# Designing a minibinder for a tail fiber protein

How can a small protein grip a surface of β-strands and loops that mixes oily side chains with polar backbone? It has to cover the former while giving any buried polar group a hydrogen-bond partner. The target here is a tail fiber protein, possibly a single domain of it, and the binder has 78 residues.

Target: MSYGLLVRGPDNSVMYDMGDYSTRFVTQIVMTLPAGQLTTNYPLNINKNDYFATIVKGNEGVISGLLMTELLAMADNGSVKLTAMMYPANYNRSVTVDVYAIR

Starting binder: HELKANGVTLIPLPSDDPKRMRFEVIIDGKKYQVDIVAKDDIIKESRIRLQEMMKKAQDNVDLQKIAQIILVYLNTLQ

A model of the two together, with the target as the first chain:
Amino acid sequence: MSYGLLVRGPDNSVMYDMGDYSTRFVTQIVMTLPAGQLTTNYPLNINKNDYFATIVKGNEGVISGLLMTELLAMADNGSVKLTAMMYPANYNRSVTVDVYAIR
Amino acid sequence: HELKANGVTLIPLPSDDPKRMRFEVIIDGKKYQVDIVAKDDIIKESRIRLQEMMKKAQDNVDLQKIAQIILVYLNTLQ
């Protein structure tokens, strides 16, 4: 397999096969998901089709097992969206997010 | 070792290559195989590839679940 991501289904057929894409680093931001919220947005002049975002670092002062590990960052139209995948917490959670452009 | 979330089970598989990660993902008893090969940084490149899969395969529920549980797993390695 060359570089990339390959997913095979239960019958061993290829479900997804990604070749190399040229990506360009845009910026790095820090996002905070407030206590009691499932989502938050960071305004940025991007869109969901030409960009993506990924978490690269958690909040070292408030890193706890499942709560820190369940966050997901995504590019959206006009913002980066940070979402809790399971449930809101009773404290603020911060992550460092990288944003890339797909070329 | 094994990670379970939202009815999905992730099993990281052994790899001698530091630029490669392999997983088995179980969804409703069905087994999926995931293989990621990086040029430089396996953690960073895996996040990039999984997020891109989520965008390109928005209508494929199983691929969404697969990407999400692996991304959660990668967070535990940081």
């Amino acid at each position: 397999m060359s570089y990339g991501l390959l997913v095979r289904g239960p019958d061993n057929s290829v479900m997804y096969d990604m070749g190399d894409y040229s990506t360009r680093f845009v910026t790095q931001i820090v996002m905070t998901l407030p206590a009691g919220q499932l989502t938050t947005n960071y305004p940025l002049n991007i869109n969901k089709n030409d960009y993506f975002a990924t978490i690269v670092k958690g909040n070292e002062g408030v890193i706890s097992g499942l709560l820190m590990t369940e966050l997901l960052a995504m590019a959206d139209n006009g913002s980066v969206k940070l979402t809790a995948m399971m449930y809101p917490a009773n404290y603020n959670r911060s992550v460092t997010v990288d944003v890339y452009a797909i070329r | 070792h094994e990670l379970k979330a939202n009815g999905v089970t992730l099993i990281p598989l052994p790899s001698d290559d530091p630029k490669r990660m392999r997983f088995e993902v179980i969804i409703d008893g069905k087994k999926y195989q995931v293989d990621i090969v990086a040029k430089d940084d396996i953690i960073k490149e895996s996040r990039i590839r999984l997020q891109e899969m989520m965008k390109k395969a928005q209508d494929n529920v199983d691929l969404q679940k697969i990407a999400q549980i692996i991304l959660v797993y990668l967070n535990t390695l940081q």

All structures and binding outcomes here are computed, and none has been measured. Each trial makes replacements in the binder and is compared with the incumbent, the best design so far.

## Trial 1

Q: Binder Y32 lies against target G9, P10 and M15, and I66 grazes V7. Binder R49 touches target G4 and L5, hydrogen-bonds to the G19 backbone and forms a salt bridge with D20. What does Y32L/R49K/I66R do?

A: The variant ranks far lower. It has no reliable modelled pose, so contacts cannot explain why.

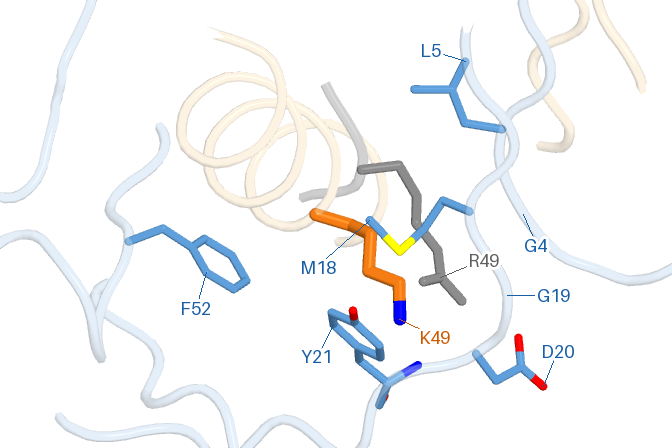
R49K, overlaid on the earlier pose near target L5, G19 and D20, with old side chains gray, new ones orange and target residues blue. Here and below, any dashes link polar atoms that lie close in one sampled model; a bond that most other predictions lack is treated as absent in the text.

## Trial 2

Q: In the binder's first helix, I48 touches target F52 and Y100, and E52 touches M18 and Y21. How does I48R/E52L fare?

A: Its rank is essentially unchanged, and the incumbent stays. Arginine keeps the aromatic partners, while leucine meets target M18 and F52. Binder R49 loses its bond to target G19, perhaps offsetting any gain.

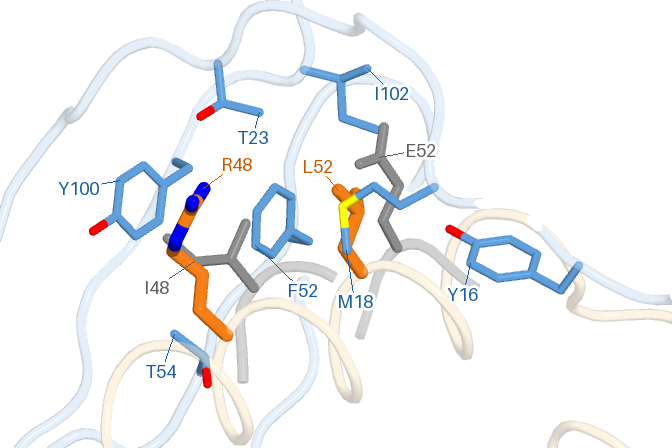
I48R/E52L near target M18, F52 and Y100.

## Trial 3

Q: Binder I48 touches target F52 and Y100, K55 touches F52 and bonds to the K48 and Y51 backbone, and loop residue A57 has no lasting partner. What follows from I48R/K55Q/A57Q?

A: Predicted binding is tighter, and this becomes the incumbent. Binder R48 adds target T54, Q55 shifts to M74, and Q57 reaches Y16. Binder N6 also gains a backbone bond with target G65. Broader coverage may help, though no replacement is isolated.

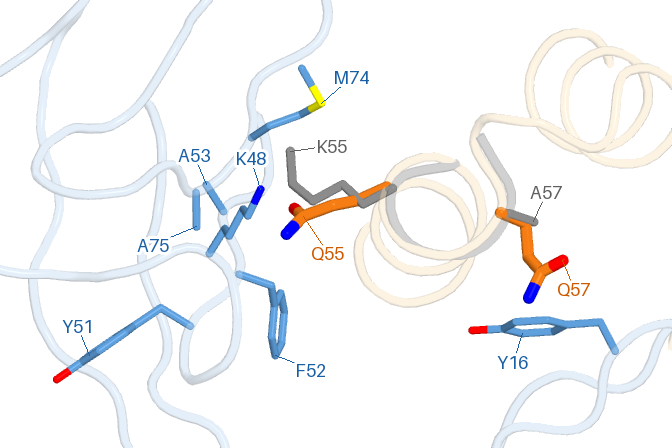
K55Q/A57Q near target Y16 and M74, with the old binder overlaid on the new pose.

## Trial 4

Q: Binder S- and Q-type side chains are both polar, and Q33 pairs with target R8 through its backbone. Binder E52 now touches and hydrogen-bonds to target Y21. What about Q33S/E52L?

A: This design ranks far higher and takes over as incumbent. Serine preserves the pairing, and leucine nestles among target M18, Y21, F52 and I102, a patch that plausibly prefers hydrocarbon to charge. Since E52L brought no net gain in trial 2, its surroundings or Q33S may matter too.

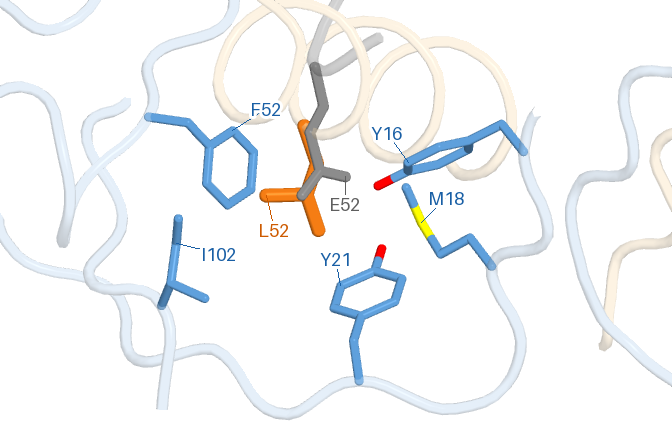
E52L among target M18, Y21, F52 and I102.

## Trial 5

Q: Binder D17 has no regular contact, Y32 covers target G9, P10 and M15, and V72 meets E70. How does D17N/Y32F/V72A compare?

A: It is predicted to bind much more weakly. N17 remains unengaged, F32 keeps the same partners, and A72 only brushes target L67. Binder Q51 loses its bonds to the target's A53 and A73 backbone while gaining others, suggesting a shifted fit.

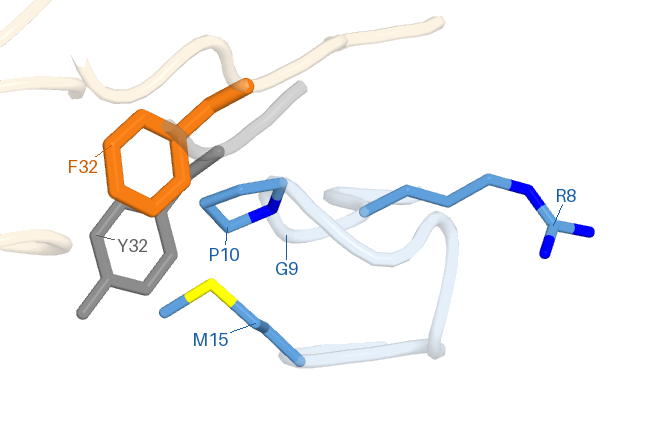
Y32F beside target G9, P10 and M15.

## Trial 6

Q: Binder S33 pairs with target R8, and V37 pairs with G4 while covering M1, S2 and Y3. Binder Q55 bonds to the target's K48 and A75 backbone beside Y51 and F52. What comes of S33E/V37T/Q55K?

A: The rank drops sharply. Strand pairing survives, but T37 loses target M1 and S2, and K55 trades the A75 bond for one to Y51. Reduced coverage or a positive charge near target K48 could contribute.

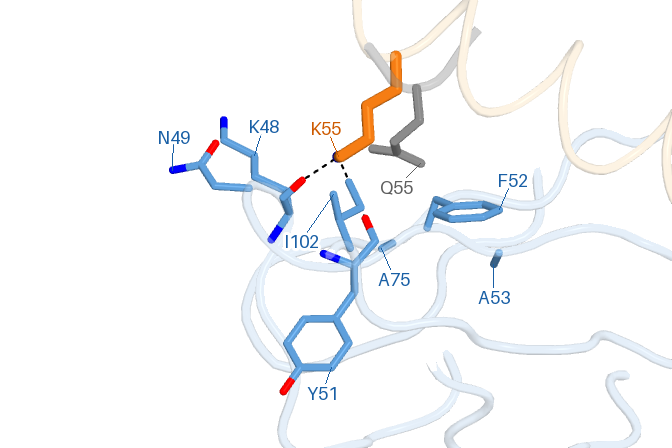
Q55K near target K48, Y51 and A75.

## Trial 7

Q: Binder K4 skims target G65, Q57 touches Y16, and L63, in the second helix, rests against V7, M15 and Y16. Where does K4R/Q57L/L63F rank?

A: Far lower. R4 makes no lasting contact, while L57 and F63 keep their partners. Binder V34 loses target V7, so the larger ring may disturb its neighbours.

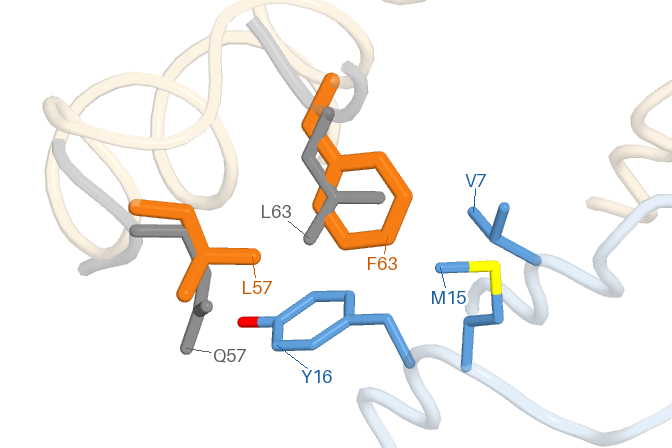
Q57L/L63F near target V7, M15 and Y16.

## Trial 8

Q: Binder A5 and A38 lightly touch target G65 and Y3, respectively, and V72 meets E70. What does A5G/A38I/V72M change?

A: Predicted binding is about the same, so the incumbent stays. Methionine adds target M68, while G5 and I38 make only glancing contacts. These positions seem to have some latitude.

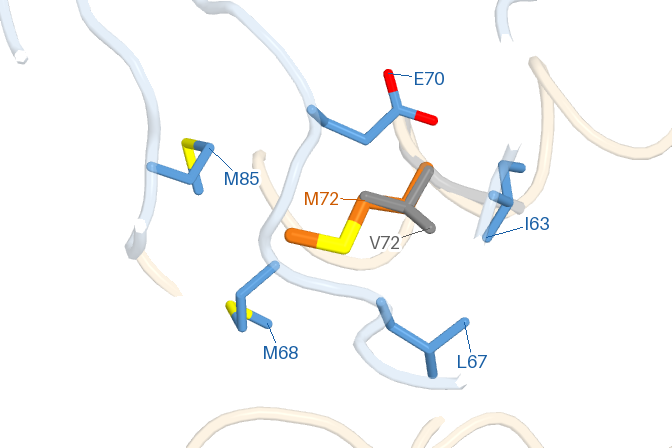
V72M near target M68 and E70.

## Trial 9

Q: Binder K30 touches target P10, and Y32 touches G9, P10 and M15. What is the effect of K30R/Y32F?

A: Much weaker binding is predicted. Both residues keep their partners, so local contacts offer no explanation. Y32F also features in trial 5, hinting that the hydroxyl matters, but it is never tested alone.

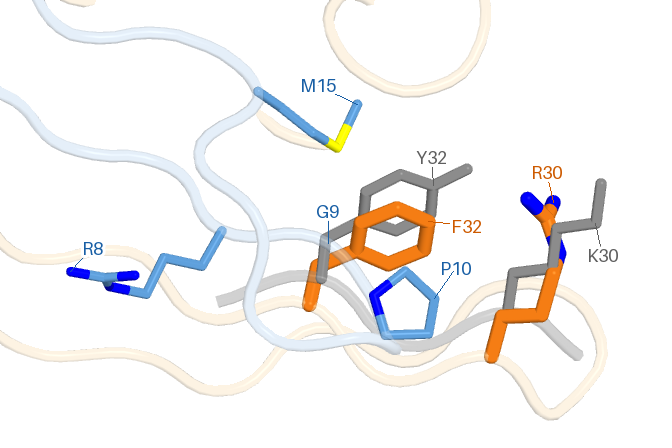
K30R/Y32F around target P10 and M15.

## Trial 10

Q: Binder D35 pairs with target L6, Q58 touches M74, and L63 contacts V7, M15 and Y16. How does D35E/Q58N/L63Y perform?

A: It ranks far below the incumbent. E35 adds target M1, but the shorter N58 loses M74. Y63 bonds to the target's M15 backbone and gives up V7, possibly a poor exchange on a nonpolar patch.

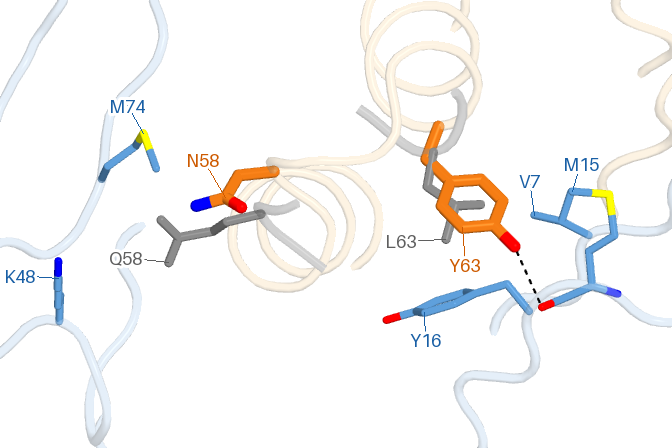
Q58N/L63Y near target V7, M15 and M74.

## Trial 11

Q: Binder R49 lies along target G4, L5, M18 and Y21 and bonds to the M18 and G19 backbone. Binder N75 bonds to the target's N59 backbone. What happens with R49Y/N75P?

A: Predicted affinity falls steeply. Tyrosine keeps target G4, L5 and M18, but all those hydrogen bonds vanish. Proline cannot donate one and may also distort the helix, so either replacement could be responsible.

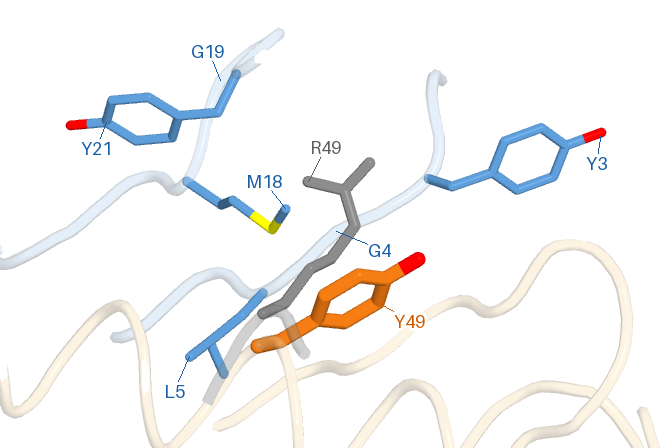
R49Y near target L5, M18 and G19.

## Trial 12

Q: Binder A5 brushes target G65, V34 touches V7, and K39 touches Y3. What results from A5Q/V34F/K39G?

A: A much lower rank. Q5 gains target L67 and F34 adds L5, while G39 loses Y3. Binder R49 loses target L5 and its backbone bonds, perhaps displaced by the ring.

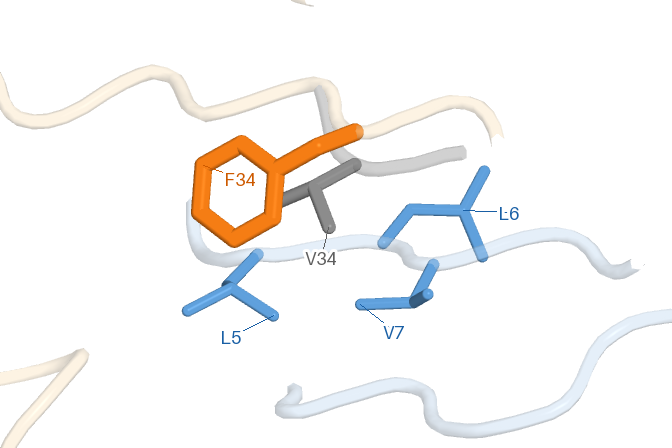
V34F beside target L5 and V7.

## Trial 13

Q: Binder V72 meets target E70, and N75 bonds to the N59 backbone. How does V72A/N75P fare?

A: The variant is expected to bind far more weakly. Alanine shifts to target I63, and proline makes no lasting contact. Both replacements appear in earlier losses, suggesting that this end of the helix helps seat the binder.

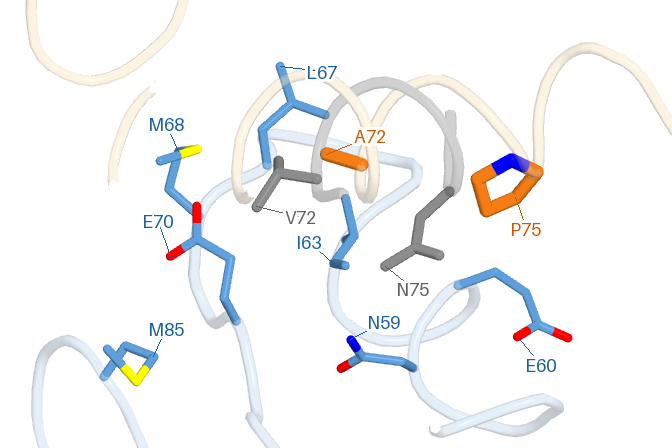
V72A/N75P near target N59, I63 and E70.

## Trial 14

Q: Binder S33 pairs with target R8, M53 covers L5, V7 and Y16, and L63 covers V7, M15 and Y16. What does S33P/M53V/L63V do?

A: It ranks much lower. P33 still pairs with target R8, but both valines lose V7, and V63 merely grazes M15. The shorter side chains probably underfill this patch.

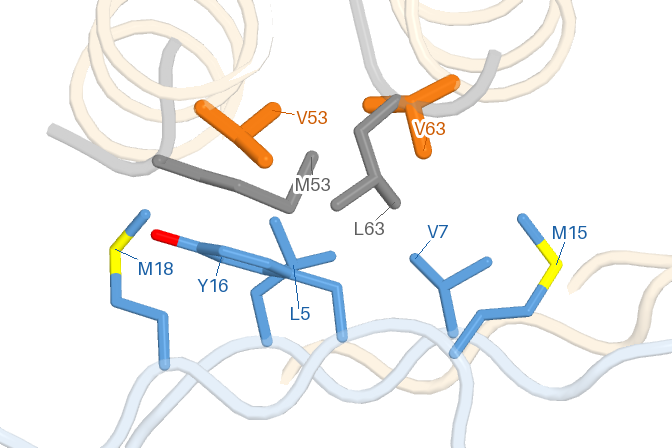
M53V/L63V near target V7, M15 and Y16.

## Trial 15

Q: Binder L3 has no regular partner, A38 skims target Y3, and L52 sits among M18, Y21, F52 and I102. What about L3I/A38P/L52A?

A: Modelled binding weakens greatly. I3 and P38 make only faint contacts, and A52 just reaches target Y16 and F52. Vacating leucine's patch is a likely cause, even though binder K39 gains a salt bridge with target D20.

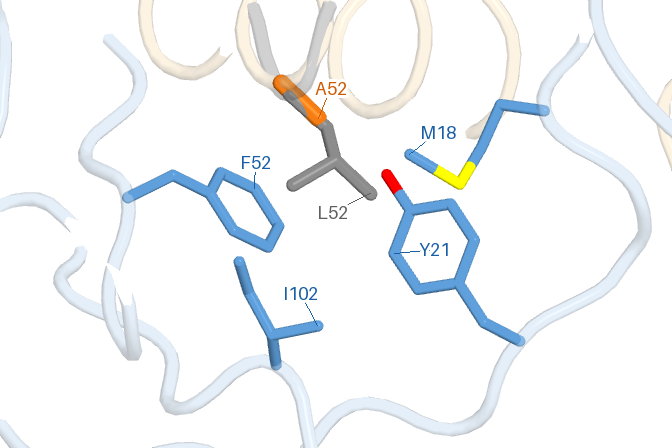
L52A near target M18, Y21, F52 and I102.

## Trial 16

Q: Binder D17 has no lasting contact, and K56 lightly touches target Y16, N49 and I102. Where does D17E/K56L land?

A: Far lower in rank. E17 brushes target M1, and L56 grazes Y16 and I102. These small changes do not explain the drop, though binder Q51 again loses its bonds to target A53 and A73.

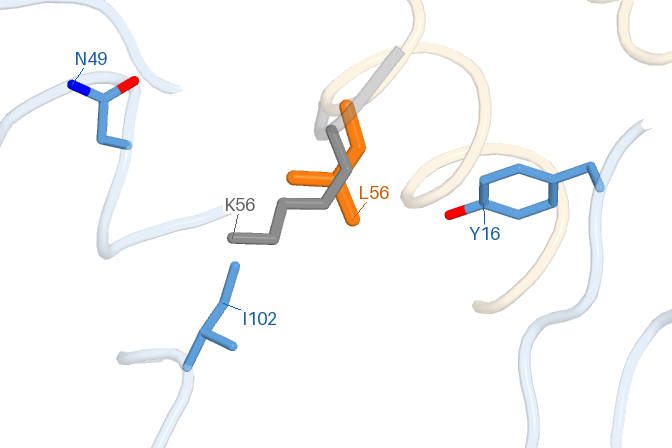
K56L near target Y16, N49 and I102.

## Trial 17

Q: Binder K4 skims target G65, Y32 covers G9, P10 and M15, and V34 touches V7. What follows from K4Y/Y32W/V34E?

A: The ranking holds roughly level, and the incumbent stays. Y4 gains target L66, W32 adds V7, and E34 retains V7. Tryptophan, like tyrosine, offers a ring with a polar group, which may suit this spot, although gains could be masking losses.

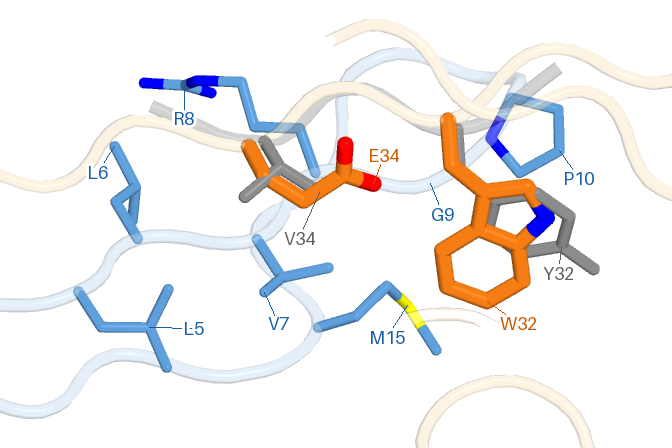
Y32W/V34E near target V7, P10 and M15.

## What this target wants

The best design comes from trial 4 and carries Q33S/I48R/E52L/K55Q/A57Q. It ranks far higher than the start, with a confidently predicted interface.

Final binder: HELKANGVTLIPLPSDDPKRMRFEVIIDGKKYSVDIVAKDDIIKESRRRLQLMMQKQQDNVDLQKIAQIILVYLNTLQ

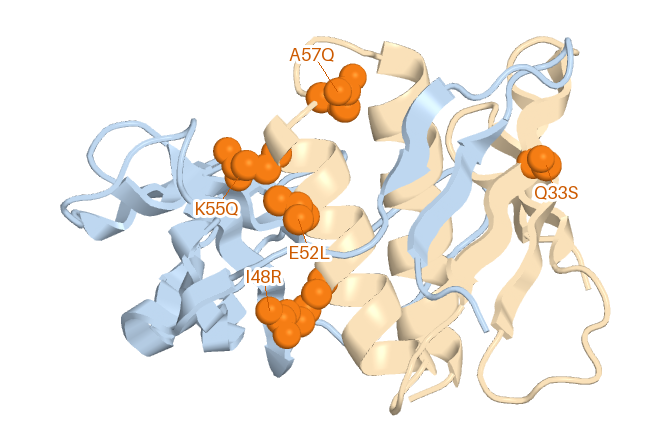
The final complex, with the target pale blue, the binder pale orange and side chains that differ from the start as orange spheres.

The predictions favor a binder strand whose backbone at positions 33, 35 and 37 pairs with target R8, L6 and G4, with tyrosine or possibly tryptophan at 32 over target P10 and M15. They also favor medium-sized nonpolar side chains: binder L52 against target M18, Y21, F52 and I102, and binder M53 and L63 around target V7 and Y16.

Polar side chains appear most useful where they reach target backbone: binder R49 to M18 and G19, Q51 to A53 and A73, Q55 to K48 and A75, and N75 to N59. Binder R48 and Q57 extend the coverage to target Y100 and Y16.

The predictions argue against shrinking binder 52, 53, 63 or 72, and against rings at 34, 49 or 63, phenylalanine at 32 and proline at 75. Because every trial combines replacements, each of these preferences remains an inference.